A lone histidine sat on a strand in the binding site, among aliphatic side chains and a scattering of charges. The site belonged to the target, the EIIA component of a Streptococcus phosphotransferase system (PTS), and the binder was a helical miniprotein of 64 residues.

Target sequence: MVTDLYQYVSNQNFNNRQEVYGYLASQIDSQTLSQQEIESKFLEREAMGNIEIAQGVVLPHFEGAINRNKIIIIKPKHTIVDWSDTIVQVDLVIALMLTNGSDKSEVIDFVKNLASDDFIEKLKHKN

Starting binder sequence: MTIRDEGFRFMTIAFALDPAFQGFFKKLEDRLDKLEPGSPEADELARTILRLAQEVIKQVLANQ

Predicted structure:
């Protein structure tokens, strides 16, 4: 079984949310969802409520018809300003993409850690 | 971190684990957004949101 669940992206520029979601969609394998459909799933999630879990830290996520679970952590080279009407700066993107009906056990420890300030700070300072 | 910020954080985590609660949490978020930040009413609602989100997280973890 391939266990490439995590992807860390650092030292890359993103000018806005749309570029982040486009990048995330380009990294997700699906036999049925287009890049635009994946981008729409992230936007649909934001329409349903806030994704900011700490100052400058966002958790875009969805469950959908993708080939496997994926966690992509982006530490952008420069702060992303004006992410949305309500999120003015983003320093860390934690993207959580789950397959339909997936067993959550693969991601459970990571998700538990998102409740910890120390864990979030470690991610912010990861090279 | 304020109780409001903590409530939103745990609610977002709970949503990521179990989207079935999305409509319920959205209603609570909308109510909180209408209250004066830092007021006793806003803090009380935020504590309720935090407790409910923690229970959802607990239940999901117990079933894995």
């Amino acid at each position: 079984m391939v266990t490439d669940l995590y992807q860390y992206v650092s030292n890359q520029n993103f000018n806005n949310r749309q570029e982040v979601y486009g990048y995330l969609a380009s990294q997700i394998d699906s036999q049925t969802l287009s890049q635009q459909e994946i981008e729409s799933k992230f936007l649909e999630r934001e329409a349903m409520g806030n994704i900011e879990i700490a100052q400058g830290v966002v958790l875009p996520h969805f469950e959908g018809a993708i080939n496997r679970n994926k966690i992509i952590i982006i530490k952008p080279k420069h702060t992303i300003v004006d992410w949305s009407d309500t999120i003015v700066q983003v320093d860390l993107v934690i993207a959580l993409m789950l397959t339909n009906g997936s067993d959550k056990s693969e991601v459970i420890d990571f998700v538990k850690n998102l409740a910890s300030d120390d864990f979030i700070e470690k991610l912010k300072h990861k090279n | 971190m304020t109780i409001r910020d903590e409530g939103f954080r745990f609610m977002t985590i709970a949503f990521a684990l179990d989207p079935a609660f999305q409509g319920f949490f959205k209603k609570l978020e909308d109510r909180l957004d209408k209250l004066e930040p830092g007021s006793p009413e806003a803090d009380e609602l935020a504590r309720t949101i935090l407790r409910l989100a923690q229970e959802v997280i607990k239940q999901v973890l117990a079933n894995q």

Every structure and every effect on binding described here was computed, not measured. Each mutant was made from the current lead, initially the starting binder, and compared with it.

## Mutant 1: position 9

The first substitution was R to W at position 9, in the binder's first helix. The starting binder could not be placed reliably on the target, so R9 had no assignable partners. Tryptophan was scored, and the predicted verdict was a loss. The mutant's placement was also uncertain, leaving no contacts to explain the result.

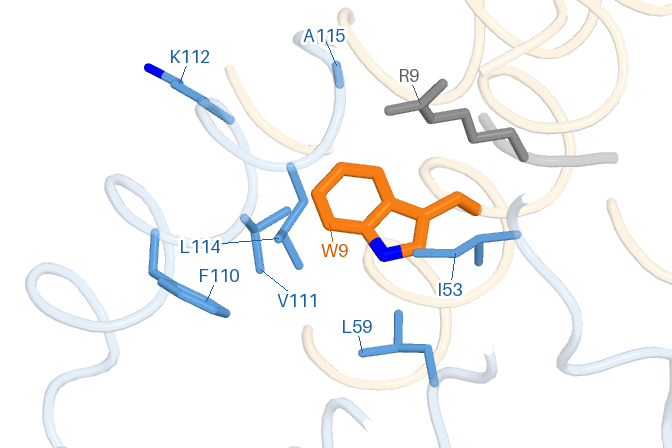
R to W at position 9, with the old side chain in gray, the new one in orange and target residues in blue, including I53, L59, V111 and A115. Dashes in these pictures mark polar contacts in a single prediction; the description keeps to bonds found in a majority of the models.

## Mutant 2: positions 9 and 22

R to I at position 9 came with Q to M at position 22, in the second helix. Neither original residue had known contacts. The complex bearing this pair was predicted to be looser than with the current lead. Trading polar side chains for hydrophobic ones produced no dependable binding mode, and the loss could not be assigned to either substitution.

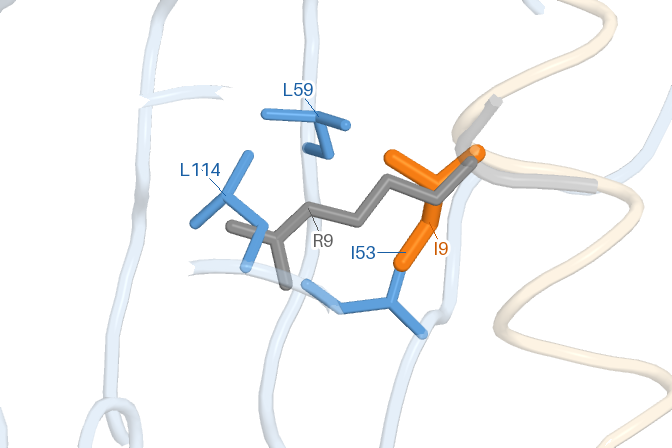
R to I at position 9, with the old binder laid onto the new pose beside target I53, L59 and L114.

## Mutant 3: position 9

R to M at position 9 replaced the same arginine, still without defined partners, with a flexible, uncharged chain. With this substitution, binding was expected to be poorer. The model again settled on no clear arrangement, so the cause remained open and the starting binder stayed the current lead.

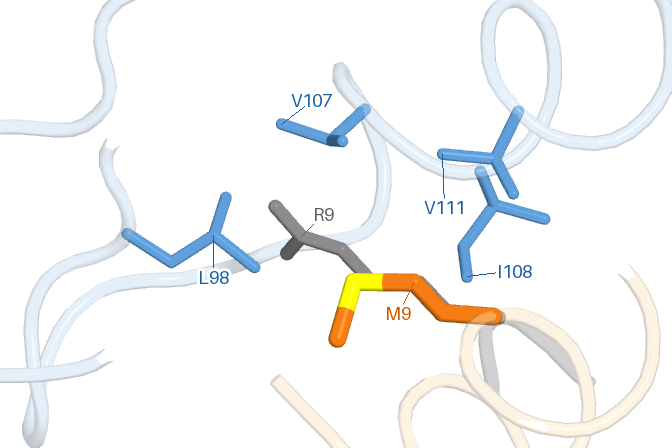
R to M at position 9, with the old binder laid onto the new pose near target L98, V107, I108 and V111.

## Mutant 4: position 61

L to E at position 61 put an acid near the end of the third helix, where the leucine's contacts were undefined. Once scored, glutamate drew a verdict of a large predicted gain.

The binder now took a well-defined position, with its E61 lying against target K112 and forming a salt bridge to it. That charge pair probably helped fix the binder's orientation, despite the like charge of target D109 nearby. This mutant became the current lead.

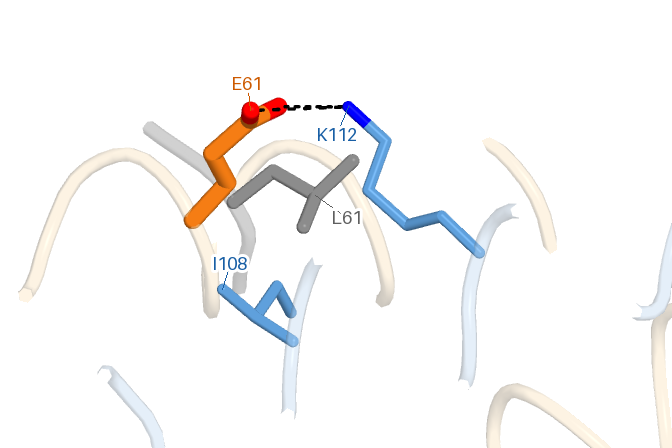
L to E at position 61, with target I108 and K112.

## Mutant 5: position 17

L to D at position 17 changed a first-helix leucine that rested against target I108 and V111. The modelled complex with aspartate was far looser than with the current lead. No reliable placement survived, plausibly because a short, charged side chain gives up water at a cost and covers aliphatic neighbours poorly.

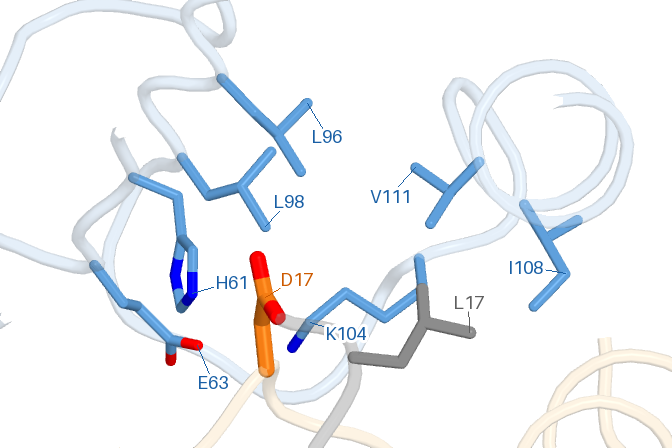
L to D at position 17, with the mutant laid onto the earlier pose near target residues including H61, K104, I108 and V111.

## Mutant 6: position 9

Next came R to V at position 9. In the current lead, binder R9 lay against target I53 and A115, hydrogen-bonded to their backbones and formed a salt bridge with target D117. With valine in its place, binding was predicted to be much poorer.

Valine still touched I53 and A115, but the hydrogen bonds and salt bridge were gone. Nonpolar contact alone therefore seemed insufficient here.

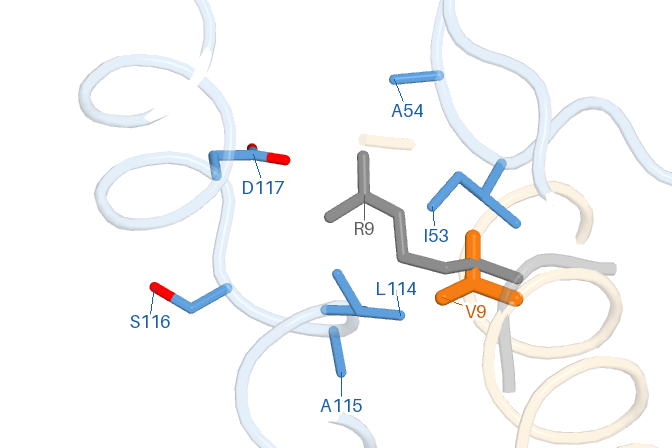
R to V at position 9, with target residues including I53, A115 and D117.

## Mutant 7: position 9

R to M at position 9 was tried again, now alongside binder E61, replacing the arginine that engaged target I53, A115 and D117. Methionine was scored, and the computed verdict was a heavy loss. The binder no longer had a trustworthy position. Methionine offers much of arginine's reach but neither its charge nor its hydrogen-bond donors, which suggested that length was not enough.

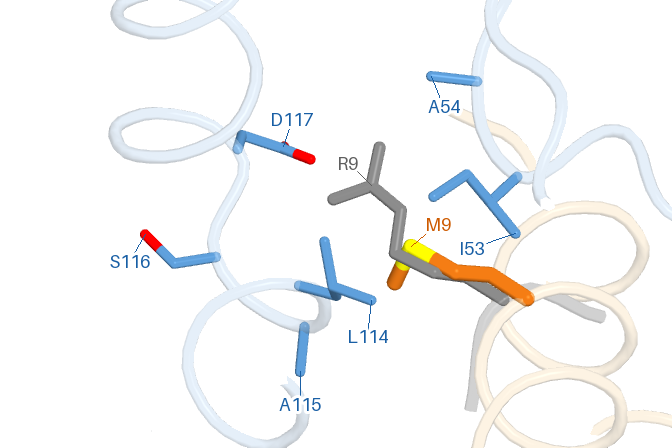
R to M at position 9, beside target I53, A54 and L114 through D117.

## Mutant 8: position 64

Q to W at position 64 altered the binder's C-terminal residue, which lay along a target loop at K104 and S105 and hydrogen-bonded to their backbones. The complex with tryptophan was predicted to be much looser than with the current lead.

The new residue rested on target S102, D103 and K104 without those hydrogen bonds. A broad ring was apparently a poor exchange for an amide against this polar loop.

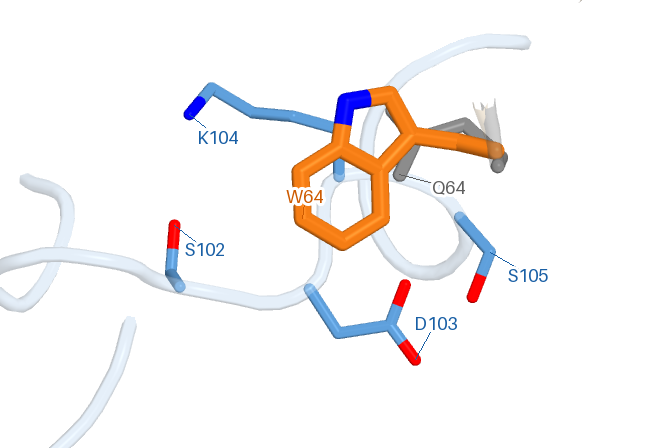
Q to W at position 64, with target S102, D103, K104 and S105.

## Mutant 9: positions 9 and 17

R to K at position 9 was paired with L to Y at position 17. The arginine had bonded to target I53, A115 and D117, and the leucine had covered target I108 and V111. With both substitutions made, binding was expected to be far poorer.

No dependable pose emerged. Lysine keeps the charge but lacks arginine's planar array of donors, while tyrosine is bulkier and more polar than leucine. Either or both could have been responsible.

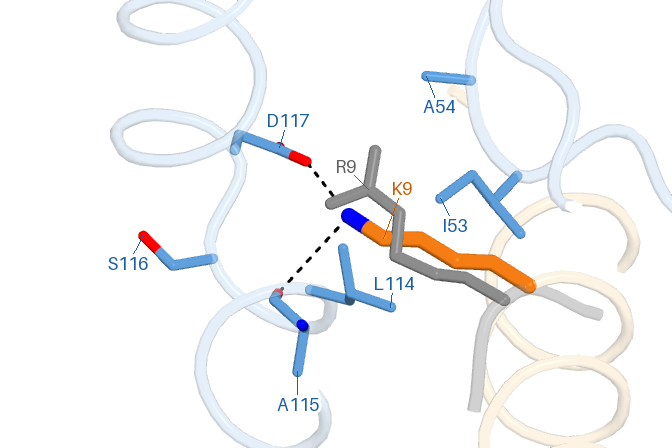
R to K at position 9, with target residues including I53, A115 and D117.

## Mutant 10: position 9

R to W at position 9 returned, this time in a binder whose arginine had defined contacts with target I53, A115 and D117. Scoring gave a verdict of a large predicted loss. The mutant could not be positioned with any certainty. A rigid, neutral indole presumably could not serve both the target's backbone and its aspartate as arginine had.

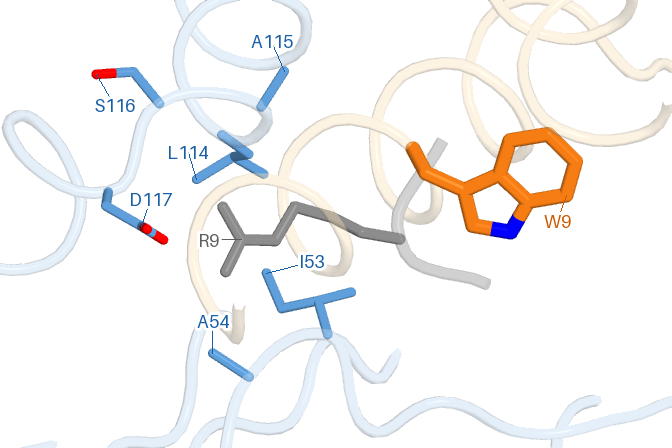
R to W at position 9, with the mutant laid onto the earlier pose near target residues including I53, A115 and D117.

## Mutant 11: positions 17 and 60

L to F at position 17 came with V to R at position 60, in the third helix. The leucine had met target I108 and V111, and the valine had leaned on target K104. The complex bearing both was modelled as far looser than with the current lead.

Its geometry was too uncertain to yield contacts. The ring may have crowded the aliphatic patch, or the arginine may have repelled K104, but neither substitution was tested alone.

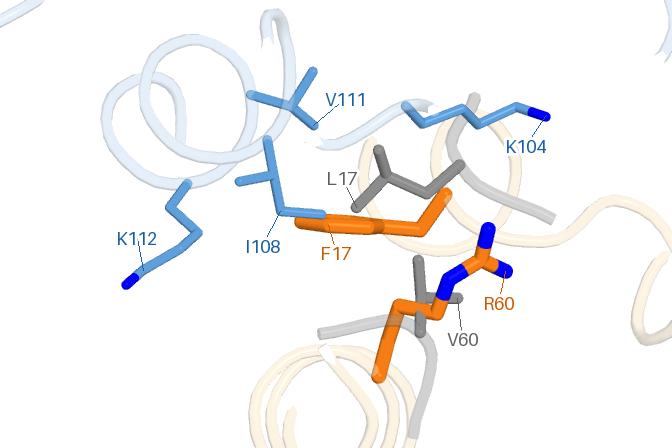
L to F at position 17 and V to R at position 60, with target K104, I108, V111 and K112.

## Mutant 12: position 6

E to K at position 6 reversed the charge of a first-helix residue that had no lasting contact with the target. With lysine there, binding was predicted to be better.

The lysine found no consistent partner either, although binder Q64 gained a hydrogen bond to the backbone of target S102. Local contacts did not explain the gain, and a longer-range electrostatic effect was only a possibility. The current lead now carried K6 and E61.

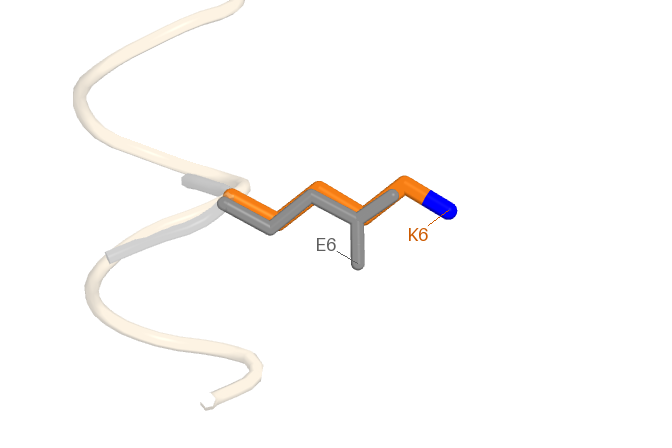
E to K at position 6, with no target residue close enough to be drawn.

## Mutant 13: position 9

R to E at position 9 reversed the charge that paired with target D117 and removed the donors to the target backbone at I53 and A115. Glutamate was scored, with a steep predicted loss as the verdict. The binder lost its defined placement, consistent with an acid that could not supply those bonds and would probably repel D117.

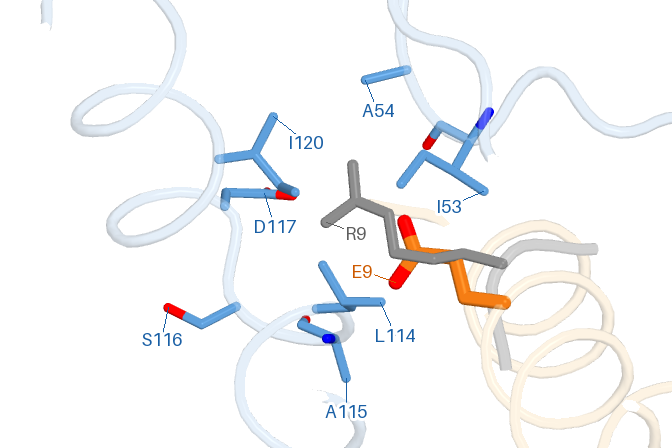
R to E at position 9, with target residues including I53, A115, D117 and I120.

## Mutant 14: position 10

F to L at position 10 shrank a first-helix side chain that sat against target A115. The resulting complex was computed to be looser than with the current lead.

Leucine still reached A115, while binder Q64 lost its hydrogen bond to target S102. The ring may have covered the alanine more fully, though the contacts left the cause unclear. Binder F10 was retained.

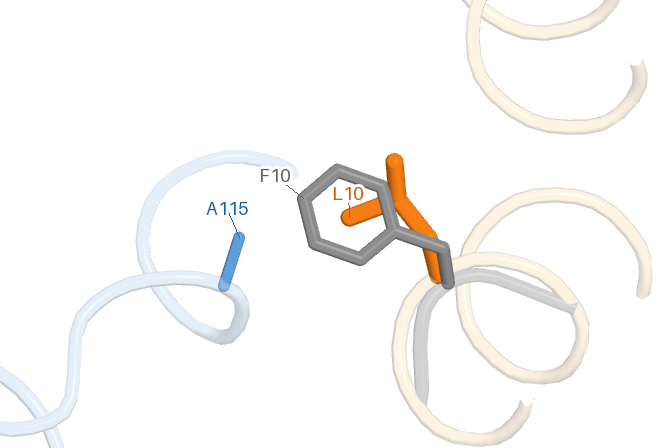
F to L at position 10, with target A115.

## Mutant 15: positions 13 and 15

I to L at position 13 and F to I at position 15 both fell in the first helix. Binder I13 had touched target V111, L114 and A115, and binder F15 had spanned target R45, M48 and the site's histidine, H61. With the pair in place, binding was expected to be better.

Binder L13 kept the same partners, I15 touched only H61, and binder T12 gained a hydrogen bond to the backbone of target N50. The reshaped side chains may have let the helix seat more comfortably, but neither could be credited alone. Both passed into the current lead.

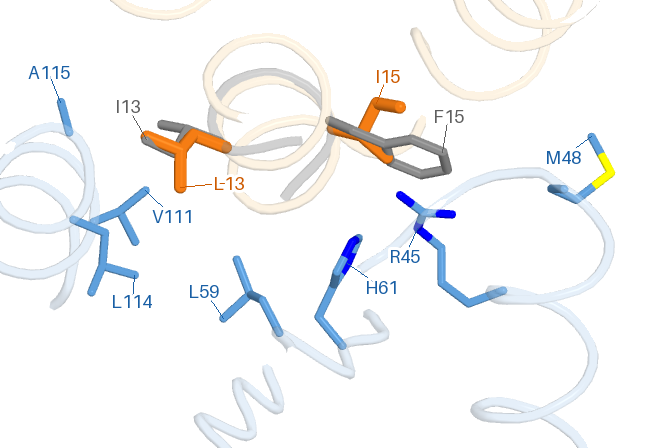
I to L at position 13 and F to I at position 15, with target residues including R45, M48, H61, V111, L114 and A115.

## Mutant 16: position 23

G to W at position 23 added a large ring to the second helix, where glycine had made no persistent contact with the target. When it was scored, the predicted verdict was neutral. Tryptophan only grazed target M48, probably burying too little surface to matter, and was not carried forward.

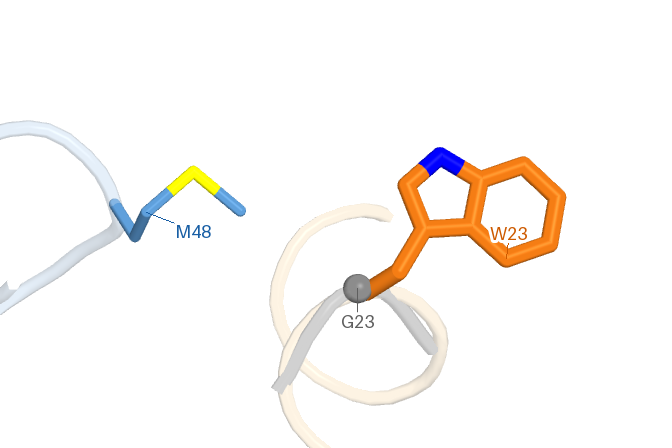
G to W at position 23, with target M48.

## What the predictions favored

The best design overall was mutant 15, predicted to bind far better than the starting binder. It carried E to K at position 6, I to L at position 13, F to I at position 15 and L to E at position 61.

Final binder sequence: MTIRDKGFRFMTLAIALDPAFQGFFKKLEDRLDKLEPGSPEADELARTILRLAQEVIKQVEANQ

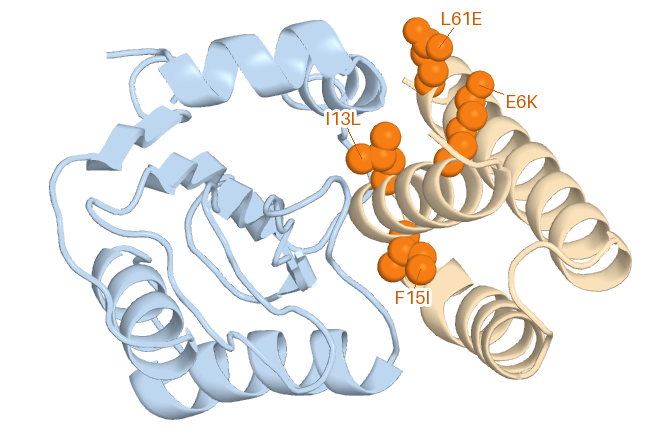
The whole final complex, with the target in pale blue, the binder in pale orange and the side chains that differ from the start as orange spheres.

The binder's first helix carried much of the modelled interface. The predictions favored arginine at position 9, where it bonded to the target backbone at I53 and A115 and paired with D117. They also favored phenylalanine at position 10 and aliphatic residues at positions 13 and 17, which together covered target I108, V111, L114 and A115. Isoleucine at position 15, against target H61, was favored in combination with leucine at 13.

At the binder's other end, the predictions preferred glutamate at position 61, facing target K112, and a hydrogen-bonding glutamine at position 64, along the target's K104 and S105. Lysine outperformed glutamate at position 6 without a steady contact of its own.

The models argued against every replacement tried for binder R9, an acid at position 17, leucine at position 10 and a bulky ring at position 64. Aromatics at position 17 and arginine at position 60 were suspect too, though each appeared only in a double mutant. Added bulk at position 23 brought no predicted benefit.